Side-chain swaps in a nanobody directed at a PKHD-type hydroxylase

The target was the Fe2OG dioxygenase domain of the PKHD-type hydroxylase Syncc9605_1577 from Synechococcus sp.: KVHSLLVSRSSAGESYGWHVDNPFSRNGRRDLSFTCFLSDEDSYEGGSLMIQTGGEDTKEFRLPPGQVVLYPSSTLHCVTPVLSGDRYVCVGWIES

The starting binder was a 120-residue nanobody: QLQLVESGGGLVQAGGSLRLSCTASGRAYSMGWFRQGPGKEREFVARIKWNDGKTYYADSVKGRFTISRDNAKNTLYLQMNSLKSEDTAVYYCAAETLSVGRGAPPSVSWGKGTRVTVSS

The site comprised target strand residues, including M50, Q52, E60, C78 and T80, and loop residues, including S15 to W18, E45, L76, P81 and L83. Numbering is sequential along each chain and follows no antibody scheme. Every structure and effect described here was computed by a predictive model, and none was measured. Each round altered the best design so far, called the reference.

In round 1, G103→L and V108→S, both in the binder's CDR3 loop, weakened predicted binding. Neither the starting design nor the variant could be placed reliably on the target, so no contacts explain the difference.

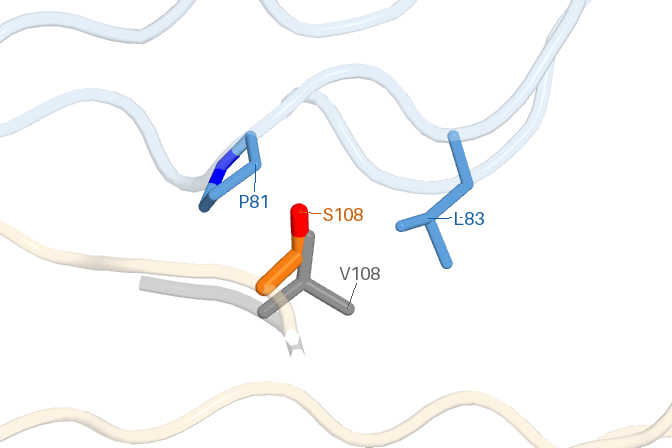
V108→S near target P81 and L83, with the old side chain gray, the new one orange and target residues blue. The close-ups each come from a single predicted structure, whose polar contacts are dashed; the description keeps to bonds found in a majority of the models.

In round 2, predicted binding after A104→G and P105→K was much stronger, and this design became the reference. The binder now took a defined position, with G104 forming a backbone-to-backbone hydrogen bond with target W18 and K105 grazing target G17 and W18. A more flexible loop may have let the two backbones align, although the swaps were not tested separately.

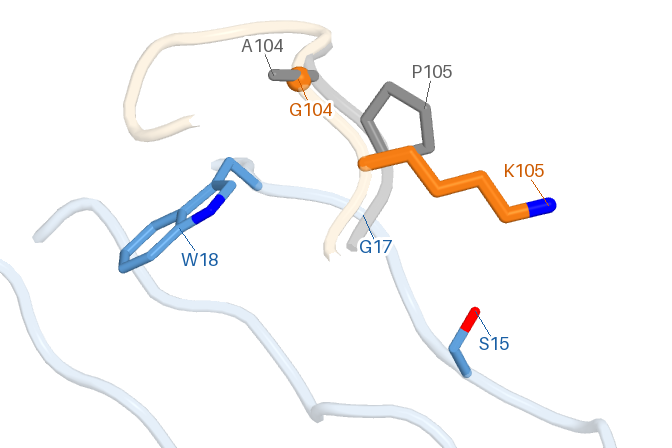
A104→G and P105→K beside target S15, G17 and W18.

In round 3, the model indicated that V100→W and R102→Y likely diminished binding greatly. V100 had rested against target W18, Q52 and E56, and tryptophan added T58 and L76. Y102 lay against target H19 and L76, whereas arginine had made only glancing contacts. Elsewhere, binder E96 lost target T80 and binder P106 lost target P81, suggesting that the bulky rings gained their contacts by displacing the rest of the loop.

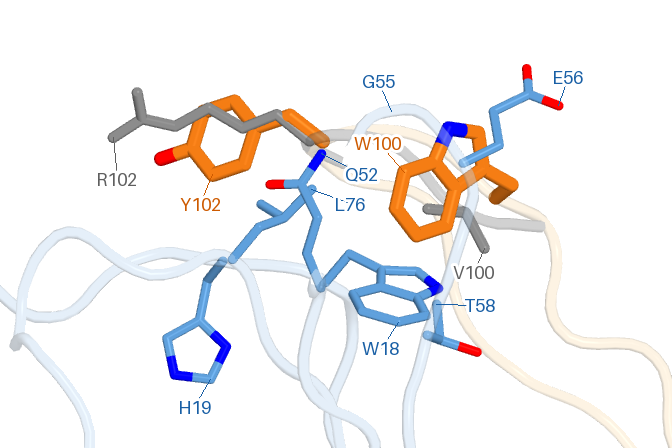
V100→W and R102→Y among target W18, H19, Q52, E56 and L76.

In round 4, L98→R and S107→I were predicted to be very harmful. L98 had packed against target M50 and hydrogen-bonded through its backbone to target W18, while S107 had only brushed target P81. The variant had no reliable placement, possibly because a charge suited the nonpolar methionine contact poorly.

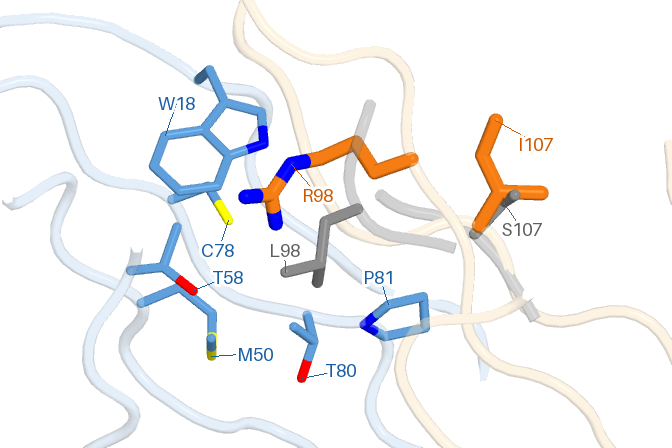
L98→R and S107→I, laid onto the reference pose, near target W18, M50 and P81.

In round 5, G103→I and P106→S sharply weakened predicted binding. G103 had bonded to the backbone of target W18, and P106 had sat against target C78, T80 and P81. The model no longer settled on a binding mode, perhaps because the loop needed glycine's flexibility, proline's ring or both.

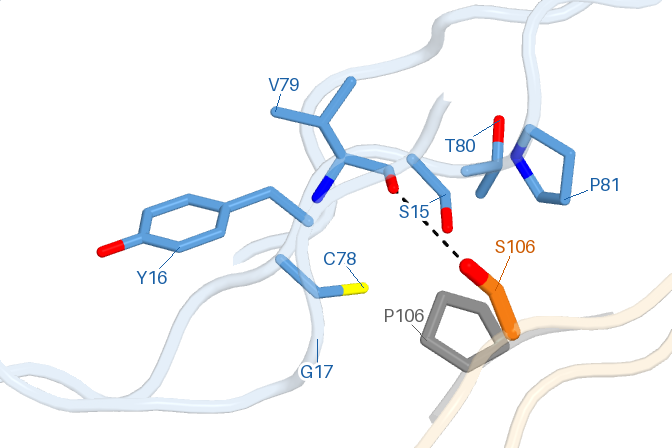
P106→S near target C78, T80 and P81.

In round 6, modelled binding after V100→I and S107→L was much weaker. Both swaps enlarged a side chain, one facing target W18, Q52 and E56 and the other at the edge of target P81. Crowding is plausible, but the variant's position was too uncertain to show it.

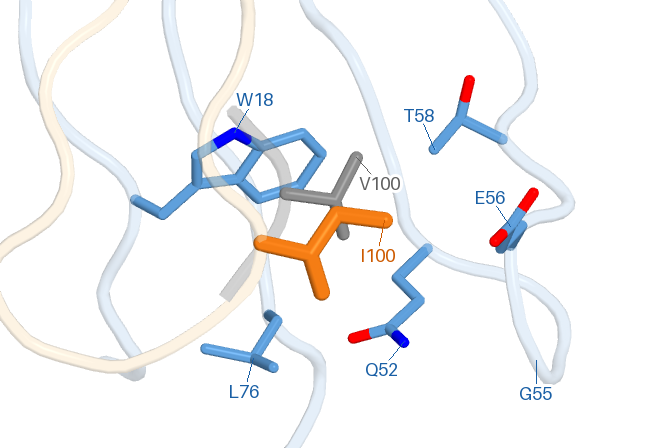
V100→I near target W18, Q52 and E56.

In round 7, V100→I and G104→A likely diminished binding, according to the model. A104 kept the backbone bond to target W18. I100 exchanged target Q52 for T58, and binder E96 lost its hydrogen bond and packing with target T80, hinting that small additions of bulk could shift the loop.

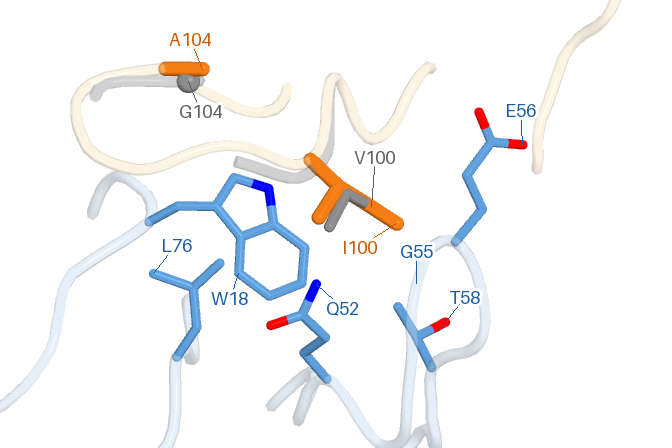
V100→I and G104→A near target W18, Q52 and T58.

In round 8, V100→P and R102→P were computed to be very harmful. Position 100 kept only target W18, while P102 leaned on target L76. Binder Y29 gained target E60, but binder R47 lost its salt bridge there, and binder F34 parted from target E45. Two prolines may have bent the loop enough to reseat the nanobody.

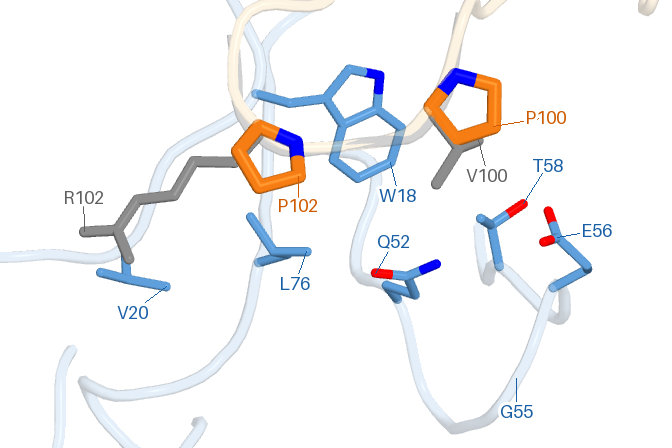
V100→P and R102→P near target W18, V20, Q52 and L76.

In round 9, E96→I and S107→A strengthened predicted binding, and both were carried forward. E96 had hydrogen-bonded to target T80. Isoleucine gave up that bond but packed against both T80 and L83 of the target, plausibly a better match for that largely nonpolar patch. Position 107 still only brushed target P81. Binder Y29 gained packing against target E60, and binder R47 moved its salt bridge from target E60 to E45, close to the like-charged target R62.

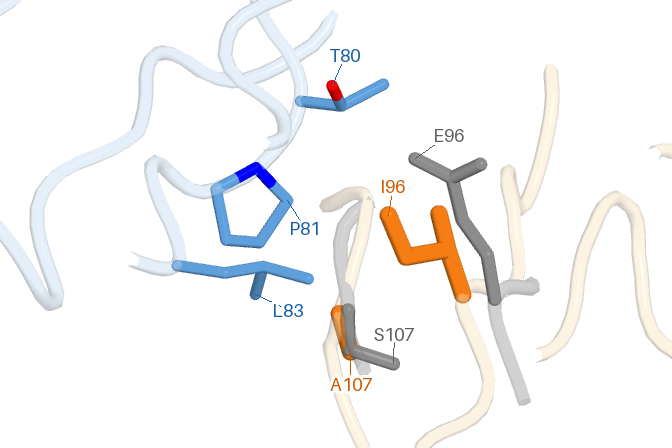
E96→I and S107→A beside target T80, P81 and L83.

In round 10, predicted binding after G103→I and G104→A was much weaker. Both glycines had bonded to the backbone of target W18, and the variant could not be placed reliably. Alanine at 104 had preserved its bond in round 7, so the branched side chain at 103 was the likelier cause.

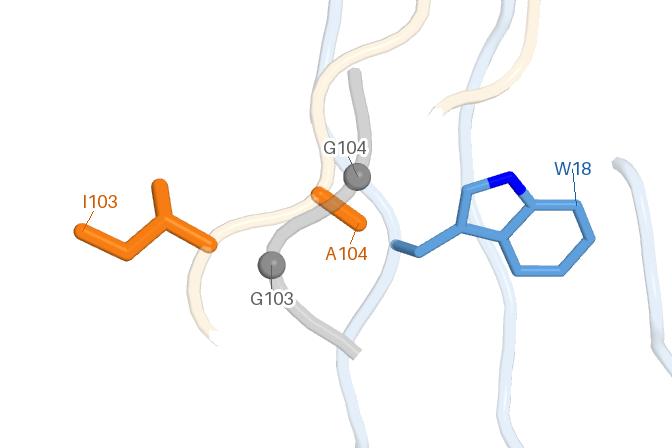
G103→I and G104→A beside target W18.

In round 11, the model suggested that Y29→E and G101→I greatly diminished binding. Y29, in CDR1, had packed against target M50 and E60 and hydrogen-bonded to the latter. Glutamate lost those contacts and put a negative charge beside target E60, which probably repelled it. Position 101 grazed target W18 and L76 both before and after.

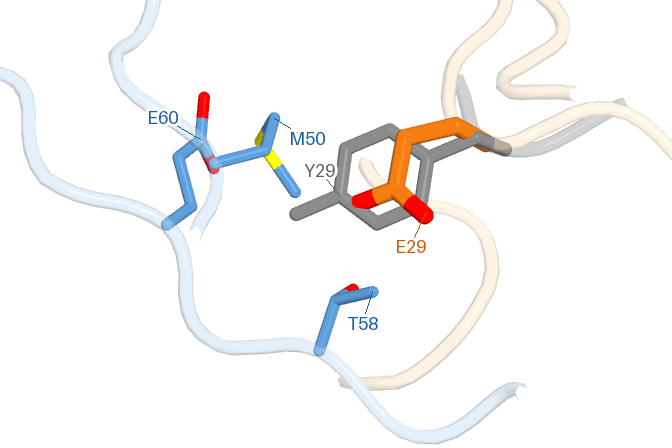
Y29→E near target M50, T58 and E60.

In round 12, G104→R and V108→A were predicted to be beneficial, and both entered the reference. R104 retained the backbone bond to target W18, so that bond did not require glycine. A108 kept target P81 but released L83, which binder W110 now contacted, and binder K105 settled against target G17. The smaller residue at 108 may have let W110 approach.

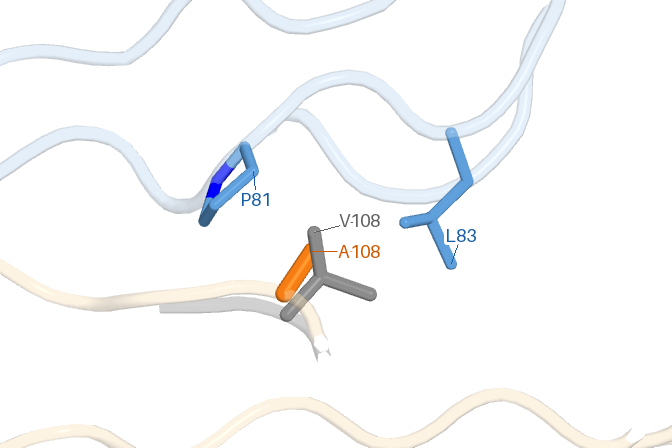
V108→A beside target P81 and L83.

In round 13, I96→T and R104→H weakened predicted binding. Histidine kept the backbone bond to target W18, while threonine held target T80 but no longer reached L83. This was consistent with a preference for a larger hydrophobic side chain at 96.

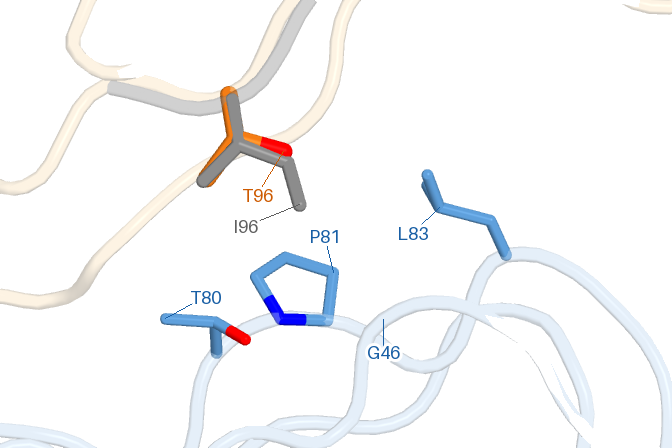
I96→T near target T80, P81 and L83.

In round 14, computed binding after V100→P and R104→A was much weaker. Valine had packed against target W18 and Q52, whereas proline scarcely reached W18. A104 kept its backbone bond, but binder L98 lost its bond to target W18 and binder R102 left target L76. As in round 8, proline may have distorted the loop.

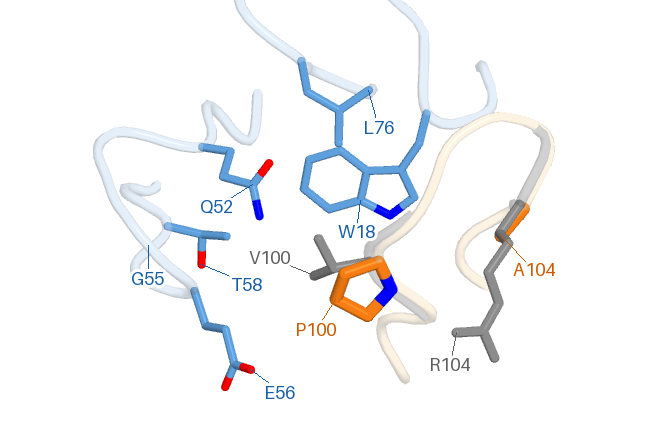
V100→P and R104→A near target W18, Q52 and L76.

In round 15, the model indicated that R102→E and A107→S likely had little effect, and the reference was retained. Arginine had contacted target V20 and L76, and glutamate kept L76. Position 107 remained at the fringe of target P81. The charge reversal was perhaps tolerated because the partners of position 102 were uncharged.

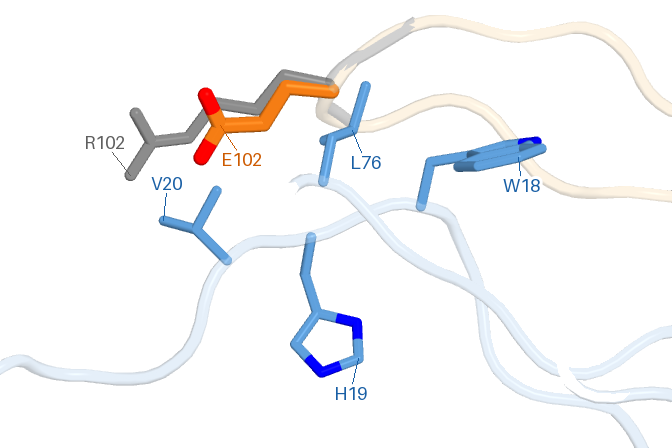
R102→E near target V20 and L76.

In round 16, Y29→W and A108→I were predicted to be harmful. Tryptophan kept target M50 and E60 and added T80, but lost the hydrogen bond to E60. I108 touched target P81 as alanine had. Binder F34 lost target E45 and binder I96 lost target T80, so the added bulk may have disturbed neighboring packing.

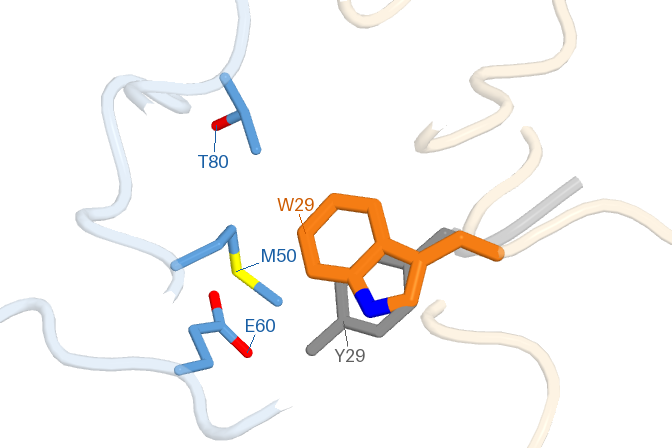
Y29→W beside target M50, E60 and T80.

In round 17, P106→I and A107→F greatly weakened modelled binding. Isoleucine still met target C78, T80 and P81, and phenylalanine only skimmed P81. Binder L98 and V100 gained packing, but binder L98 and G103 lost their backbone bonds to target W18. Proline may therefore have helped hold the loop in shape.

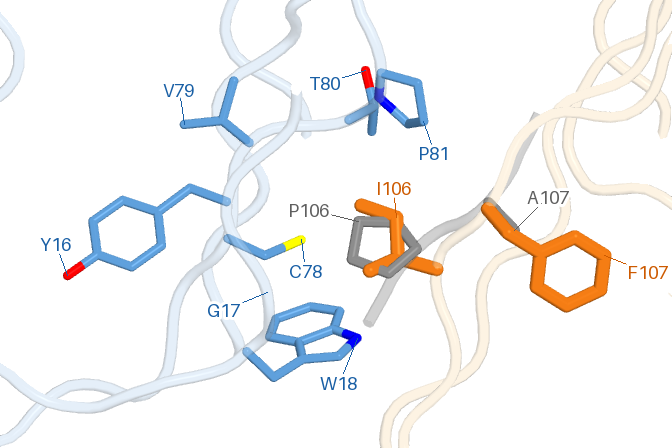
P106→I and A107→F near target W18, C78, T80 and P81.

In round 18, predicted binding after I96→E and V100→I was much weaker. Glutamate made only glancing contacts where isoleucine had packed against target T80 and L83, and it did not recover its earlier hydrogen bond. I100 again left target Q52 and touched E56 and T58. Either change could have loosened the fit.

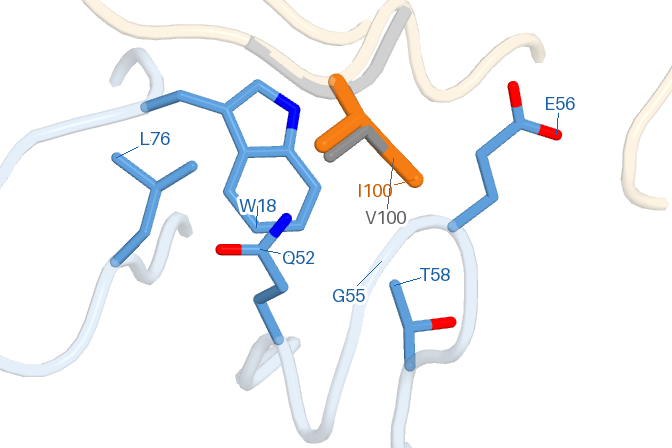
V100→I among target W18, Q52, E56 and T58.

In round 19, I96→R and L98→V likely diminished binding severely, by the model's estimate. The original side chains had covered target T80, L83 and M50, and the variant had no dependable placement. A charge at one nonpolar contact and a shorter side chain at the other may both have contributed.

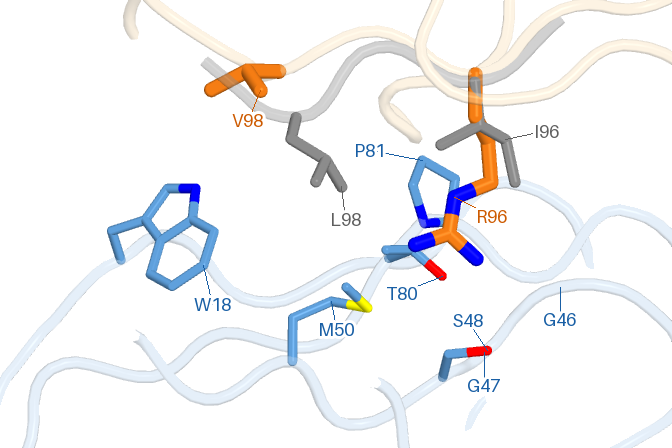
I96→R and L98→V, laid onto the reference pose, near target W18, M50 and T80.

The best design was that of round 12, which carried E96→I, A104→R, P105→K, S107→A and V108→A relative to the start. It was predicted to bind far better than the starting nanobody, with a confidently modelled interface.

Its sequence was: QLQLVESGGGLVQAGGSLRLSCTASGRAYSMGWFRQGPGKEREFVARIKWNDGKTYYADSVKGRFTISRDNAKNTLYLQMNSLKSEDTAVYYCAAITLSVGRGRKPAASWGKGTRVTVSS

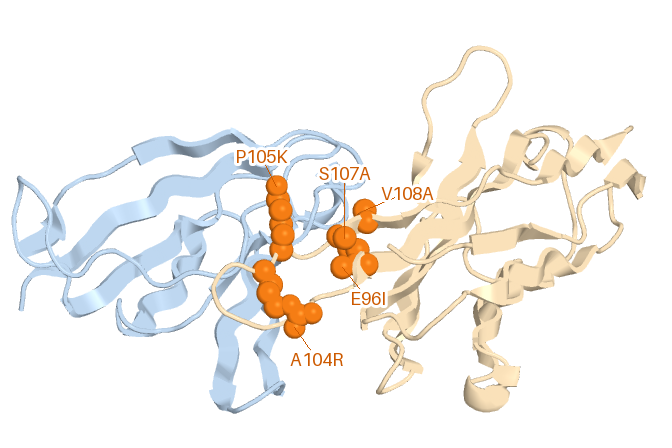
The final complex, with the target pale blue, the binder pale orange and side chains that differ from the start as orange spheres.

Overall, the predictions favored a CDR3 whose backbone hydrogen-bonded to target W18 through binder positions 98, 99, 103 and 104. The preferred loop had glycine at 103, arginine at 104, lysine in place of proline at 105, and proline at 106 against target C78, T80 and P81. Moderately sized hydrophobic side chains supplied further packing, with I96 on target T80 and L83, L98 on target M50, and V100 on target W18 and Q52. Small residues were favored at 107 and 108, while 102 appeared to accept either charge. Outside the loop, binder Y29 and K49 met target E60 with a hydrogen bond and a salt bridge, binder R47 paired with target E45, and the binder's aromatic F34, F44 and W110 covered target E45 and L83.

Because swaps came in pairs, these individual preferences remain inferences. The predictions disfavored designs with bulk at binder position 103 or 107, proline or anything larger than valine at 100, polar or charged residues at 96, arginine or valine at 98, or replacements for Y29 and P106. Extra contacts brought no predicted benefit when they came at the cost of the backbone bonds to target W18.